# Interface swaps in a minibinder against Cas2

The target is the bacterial CRISPR-associated endoribonuclease Cas2.

Target sequence: MRRIYLITYDVCDAKRLRQIFKCLRGWGDHLQYSVFECQLTDADLLRCKAQMADILHHGEDQALVIDLGPAASRSETLVQAIGKPYSAMAAPCFVV

Starting binder sequence: SSKARIFWLLVKRIARGGDVKSVVAEVAKKLGVSEEDVKEVLRGMQKWMESENAKYLRQLFKVFGPMDFEEAKELIKKYLSQ

All structures and binding effects here are computed predictions, not experimental measurements.

## Helix 1 and the hydrophobic face of helices 3 and 4

The binder mutant R5K+F7V is predicted to bind more weakly than the starting design, which remains the baseline. Binder R5 forms a salt bridge with target D10 and touches C12, while binder F7 rests against target Y33 and V35. The mutant has no reliable pose, and either shorter side chain could be responsible.

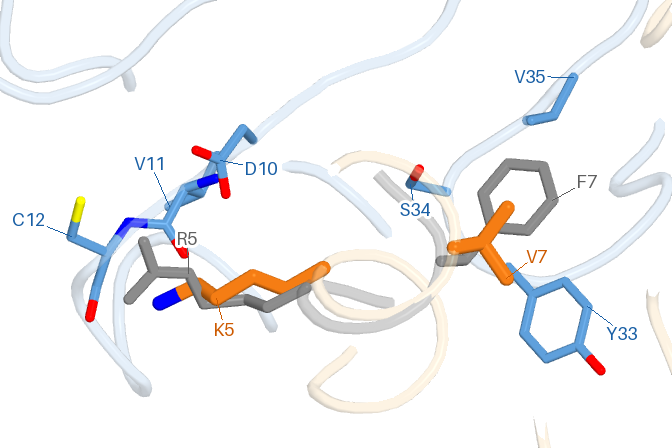
R5K+F7V is overlaid on the baseline pose near target D10, C12, Y33 and V35, with old side chains gray, new ones orange and target residues blue. Dashes in these pictures mark polar contacts in a single prediction; the discussion ignores those that don't recur across predictions.

With Q59I, predicted affinity increases greatly. Binder Q59, in helix 4, touches target L68; isoleucine reaches both L68 and L6, although binder Y56 loses its contact with L68. A branched, nonpolar side chain probably suits these strand leucines better than an amide does. This mutant becomes the baseline.

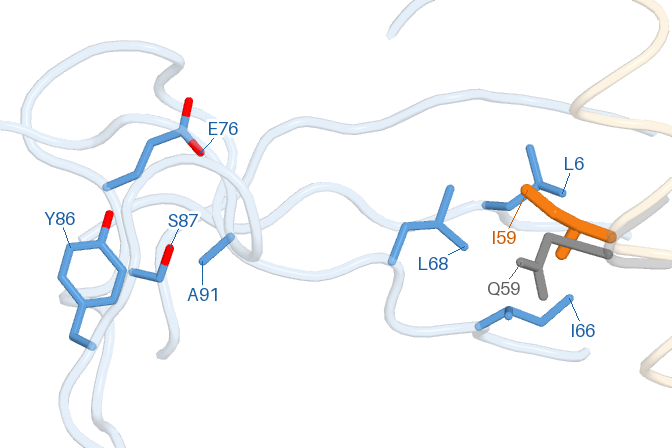
Q59I is shown with target L6, I66 and L68.

W48L+Y56A is predicted to be severely damaging. In the baseline, binder W48 covers target L31, Q32, Y33 and V35, and binder Y56 lies against target L6, L31 and E37, hydrogen-bonding to the glutamate. The mutant cannot be placed reliably, perhaps because leucine and alanine cover much less of these strands than the rings do.

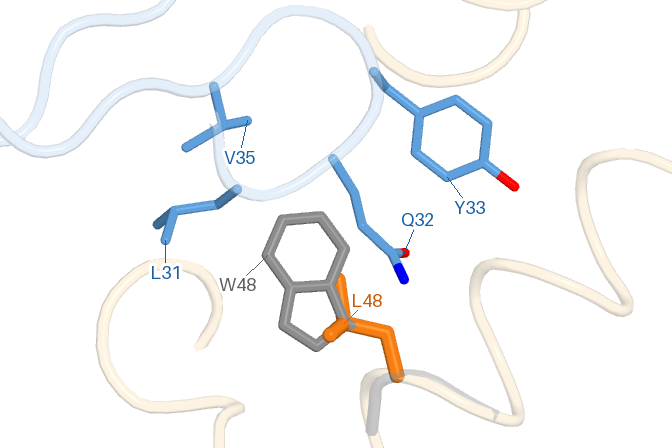
W48L is overlaid on the baseline pose beside target L31, Q32, Y33 and V35.

For W8F+Y56K, predicted affinity decreases sharply. Binder W8 contacts target T8, Y9, D10, Q62 and L64. Phenylalanine keeps a smaller ring there, whereas lysine at binder position 56 replaces a ring with a charge beside target leucines. The latter seems the harsher swap, but neither is isolated and the new pose is uncertain.

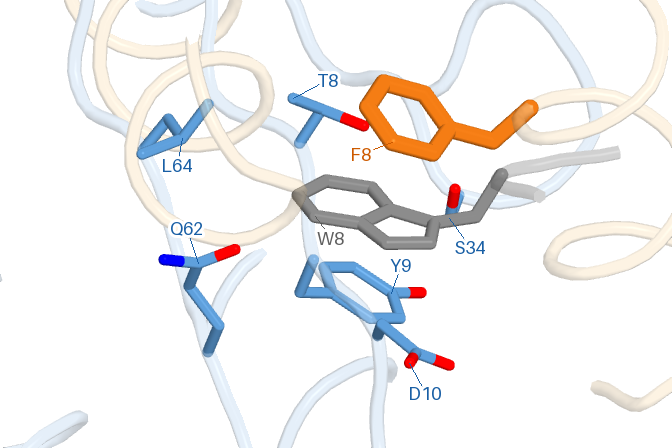
W8F is set on the baseline pose near target T8, Y9, D10, Q62 and L64.

I59F is predicted to bind much more weakly. Phenylalanine retains the contact with target L68 but loses L6. Since both side chains are hydrophobic, the position appears to select for shape as well.

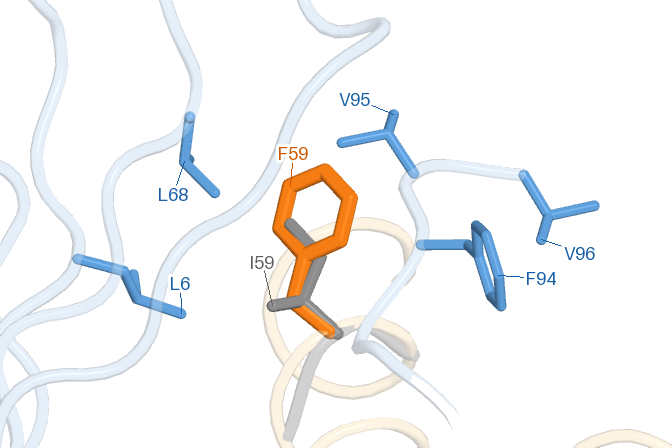
I59F appears near target L6 and L68, with the old binder superimposed on the new pose.

## Around the target's Y33 loop and D10 strand

Predicted affinity decreases steeply with F7N+V41S. Binder F7 and V41 converge on target Y33 from helices 1 and 3, and F7 also meets target V35. No dependable pose emerges, but small polar side chains would plausibly deprive the tyrosine of its nonpolar surroundings.

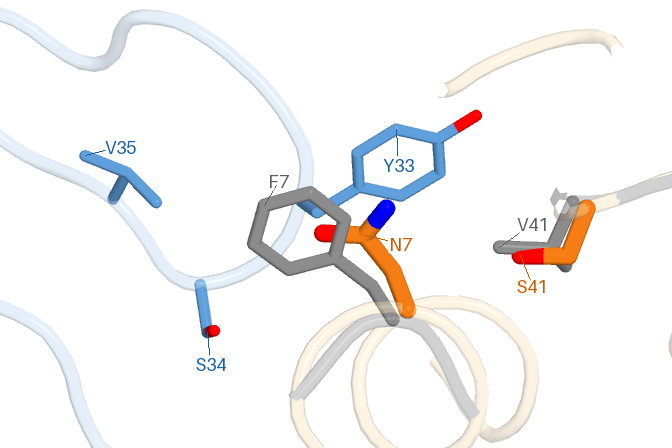
F7N+V41S is overlaid on the baseline pose by target Y33, S34 and V35.

F7W+G44I is predicted to be highly damaging. Binder G44 only grazes target Q32 and Y33, and binder F7 already sits against Y33. Enlarging both may crowd this loop, although the mutant's placement is too uncertain to establish a clash.

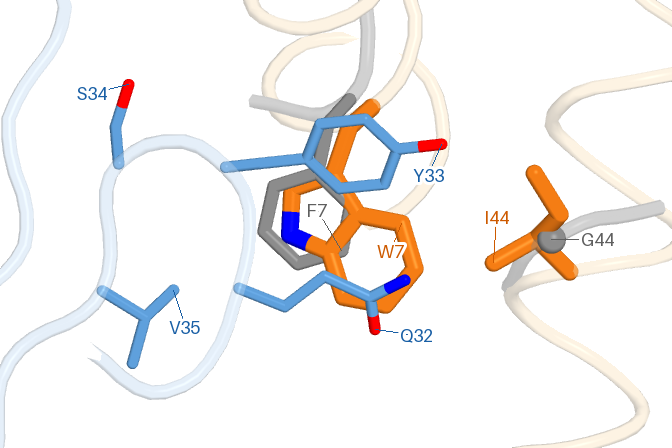
F7W+G44I is shown with target Q32, Y33, S34 and V35.

The mutant R5H+W48H is predicted to bind far more weakly. Histidine is short and mostly neutral, making it an unlikely substitute for binder R5 in the salt bridge to target D10. It also offers less nonpolar surface than binder W48 to target L31 and V35. Either change could matter, and the new contacts are unresolved.

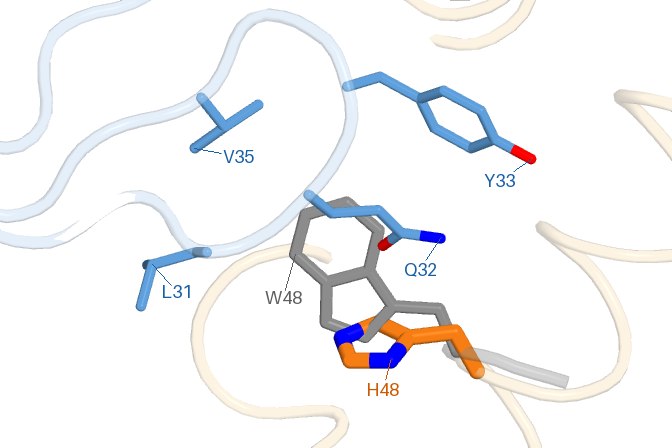
W48H is shown beside target L31, Q32, Y33 and V35.

W8V+W48V brings a large decrease in predicted affinity. The binder loses one indole near target T8 and Y9 and another near target L31 and Y33, and no trustworthy pose results. Valine may be too short to replace a ring, but the loss could arise mainly at just one site.

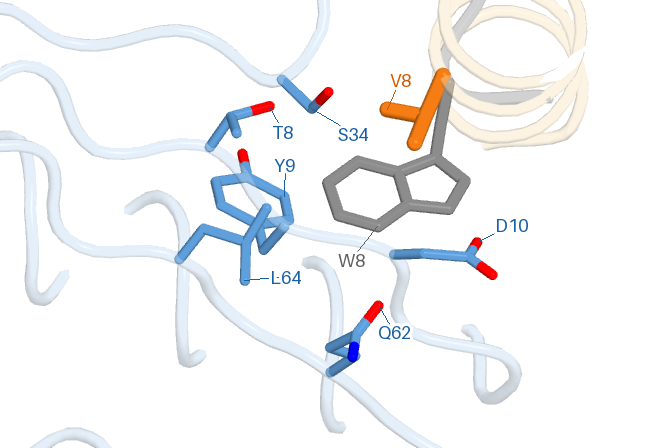
W8V is set on the baseline pose near target T8, Y9, D10 and L64.

W8N+P66G is predicted to be tolerated, with affinity about unchanged. Binder N8 gives up much of the tryptophan's packing but still touches target D10 and hydrogen-bonds to the backbone of Y9. Binder A4 gains contact with target S34, while binder loop position 66 has no persistent contact before or after. The gains may offset the losses, suggesting that W8 is replaceable. The baseline stays as it is.

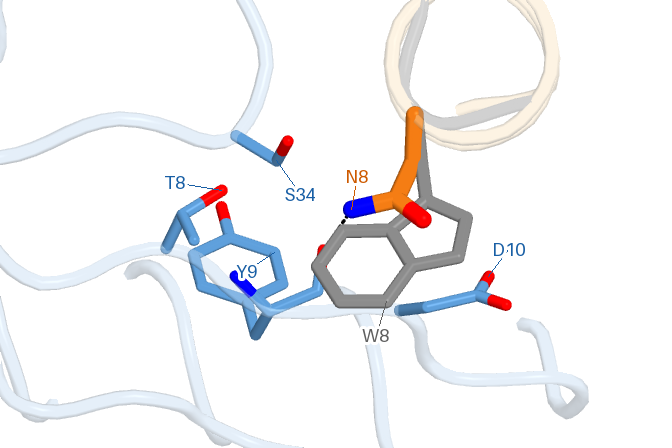
W8N appears near target T8, Y9, D10 and S34, with the old binder superimposed on the new pose.

## Helices 1 and 4 along the target's strands

With R5F+V63G, predicted affinity decreases greatly. Phenylalanine cannot form binder R5's salt bridge with target D10, and glycine removes the side chain that binder V63 lays against target I66. Glycine may also loosen helix 4. The mutant lacks a reliable pose, and these effects cannot be separated.

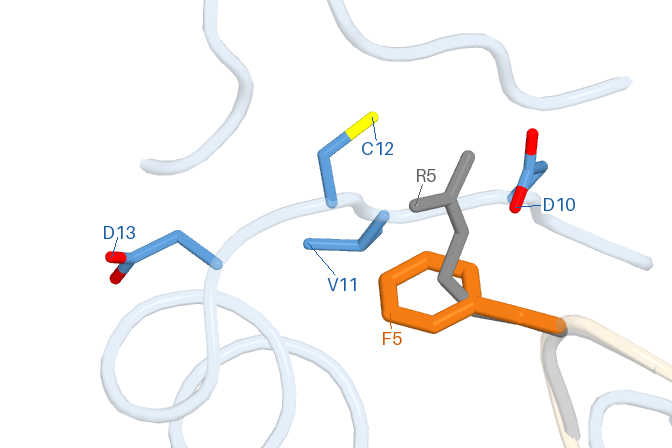
R5F is overlaid on the baseline pose beside target D10, V11, C12 and D13.

I59A+L60A is predicted to be very damaging. Binder I59 contacts target L6 and L68, and binder L60 contacts target L6 and T8. Alanine suits a helix, so lost hydrophobic packing is a likelier cause than lost helicity, though the new arrangement is undetermined.

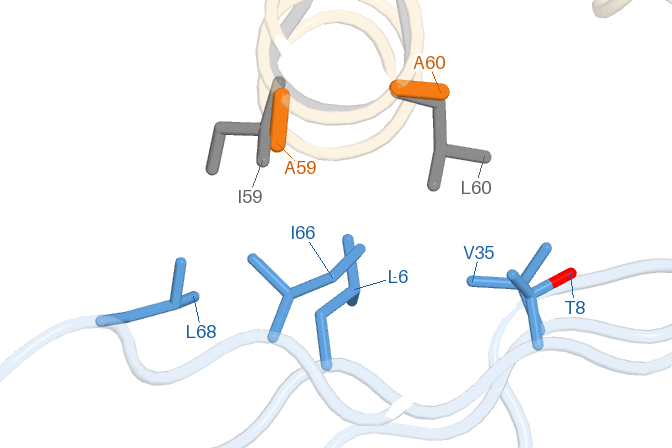
I59A+L60A is set on the baseline pose near target L6, T8 and L68.

W8F+R16Q is predicted to bind more tightly. Binder F8 keeps target T8, Y9 and D10 while releasing Q62 and L64, and binder A4 gains packing and a backbone hydrogen bond with target S34. Binder position 16 makes no lasting contact as either residue. The smaller ring may let helix 1 settle against the target loop, although R16Q could contribute indirectly. The result also points to Y56K as the likelier problem in W8F+Y56K. Both new swaps enter the baseline.

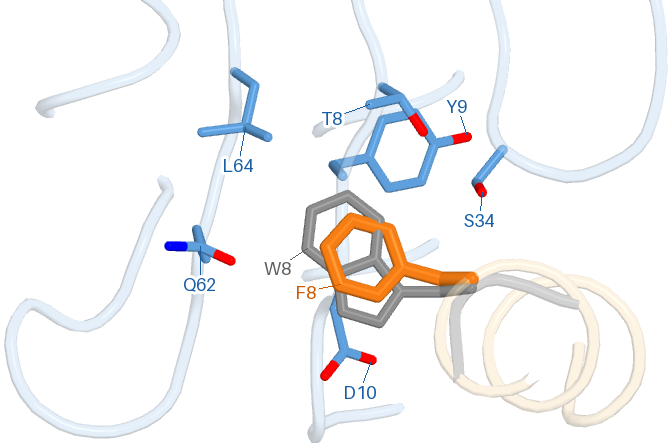
W8F is shown with target T8, Y9, D10, S34, Q62 and L64.

L60E causes a steep decrease in predicted affinity. Binder L60 nestles against target L6 and T8, where a carboxylate would probably shed water without gaining a positive partner. No reliable pose confirms this, but the single swap isolates position 60 as sensitive.

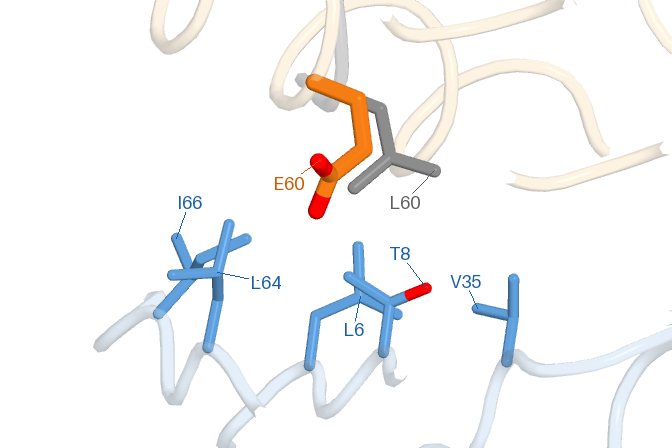
L60E is overlaid on the baseline pose near target L6, T8, V35 and I66.

## The interface margins in helices 3 and 1

M45I+Q46L is predicted to be advantageous and is carried into the baseline. Binder position 45 only brushes target Y33 as either methionine or isoleucine, and binder position 46 has no consistent partner on the target before or after. The contacts do not explain the gain.

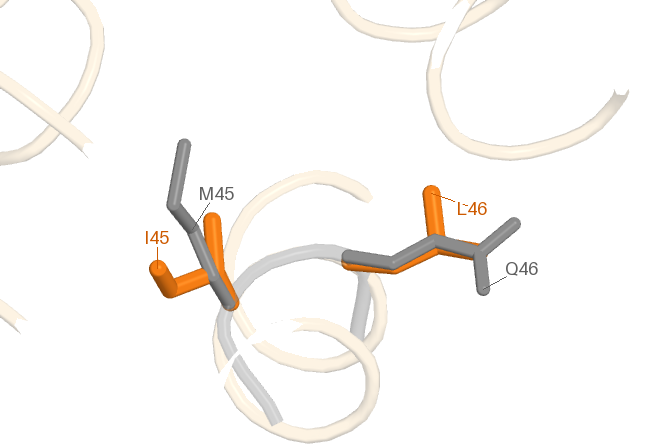
M45I+Q46L is shown with no target residue near enough to draw.

Predicted affinity decreases with R5K+L9Y. Binder K5 loses the salt bridge to target D10, though it still touches C12 and hydrogen-bonds to that residue's backbone. Binder Y9 leans on target D10 and hydrogen-bonds to it, whereas the leucine scarcely reaches it. These neutral partners apparently do not make up for the ion pair, consistent with R5K+F7V, although R5K is never tested alone.

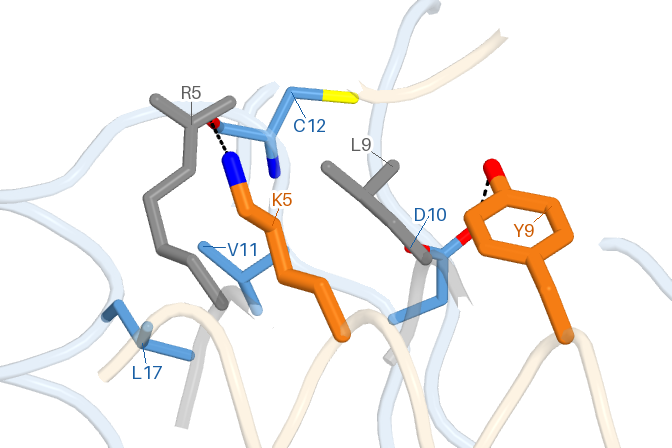
R5K+L9Y is shown with target D10, V11, C12 and L17.

K3Q+R5E is predicted to bind much more weakly. Binder K3 lies along target Y33, and glutamate at binder position 5 would face the like charge of target D10. Repulsion is a plausible cause, but the pose is unresolved and K3Q may contribute.

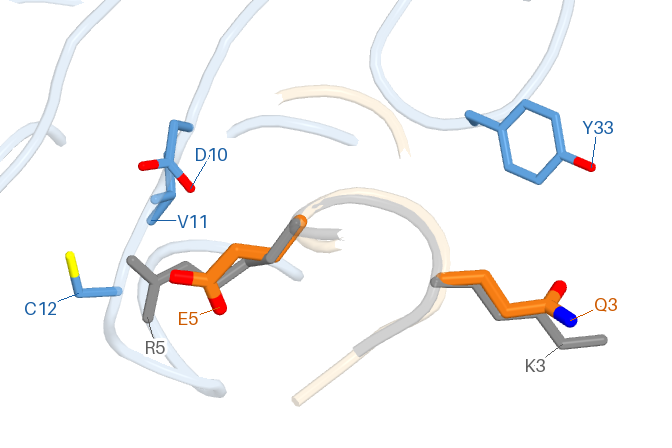
K3Q+R5E is set on the baseline pose near target D10, C12 and Y33.

## The interface as a whole

The best design is Q59I+W8F+R16Q+M45I+Q46L, which is predicted to bind far more tightly than the start and has a confidently modelled interface.

Final binder sequence: SSKARIFFLLVKRIAQGGDVKSVVAEVAKKLGVSEEDVKEVLRGILKWMESENAKYLRILFKVFGPMDFEEAKELIKKYLSQ

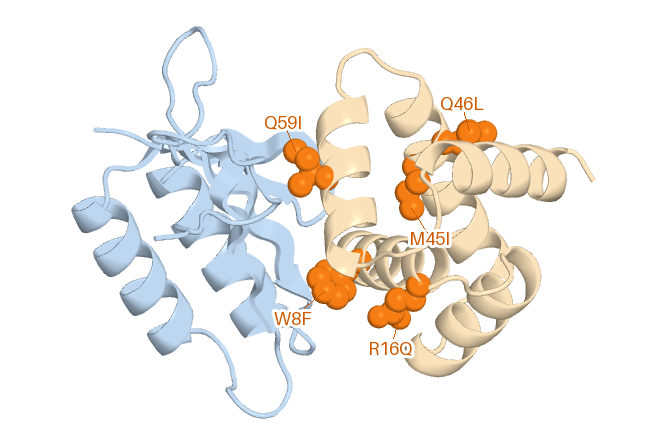
The final complex shows the target in pale blue, the binder in pale orange and side chains that differ from the start as orange spheres.

The predictions favor well-fitted aliphatic side chains over the target's strands: isoleucine at binder position 59 for target L6 and L68, and leucine at 60 for target L6 and T8. Single swaps support these choices and argue against glutamine or phenylalanine at 59 and glutamate at 60.

The other preferences are inferred from paired swaps. They favor binder R5 opposite target D10, binder F7 and V41 around target Y33, the broad rings of binder W48 and Y56 around target L31, and binder V63 against target I66. Binder position 8 is more permissive, with phenylalanine in the best design and asparagine tolerated. Binder Q16, I45 and L46 accompany predicted gains without a clear interface role. The predictions disfavor replacing the arginine at 5, shrinking the rings at 48 and 56, and either stripping or crowding the nonpolar surface around target Y33.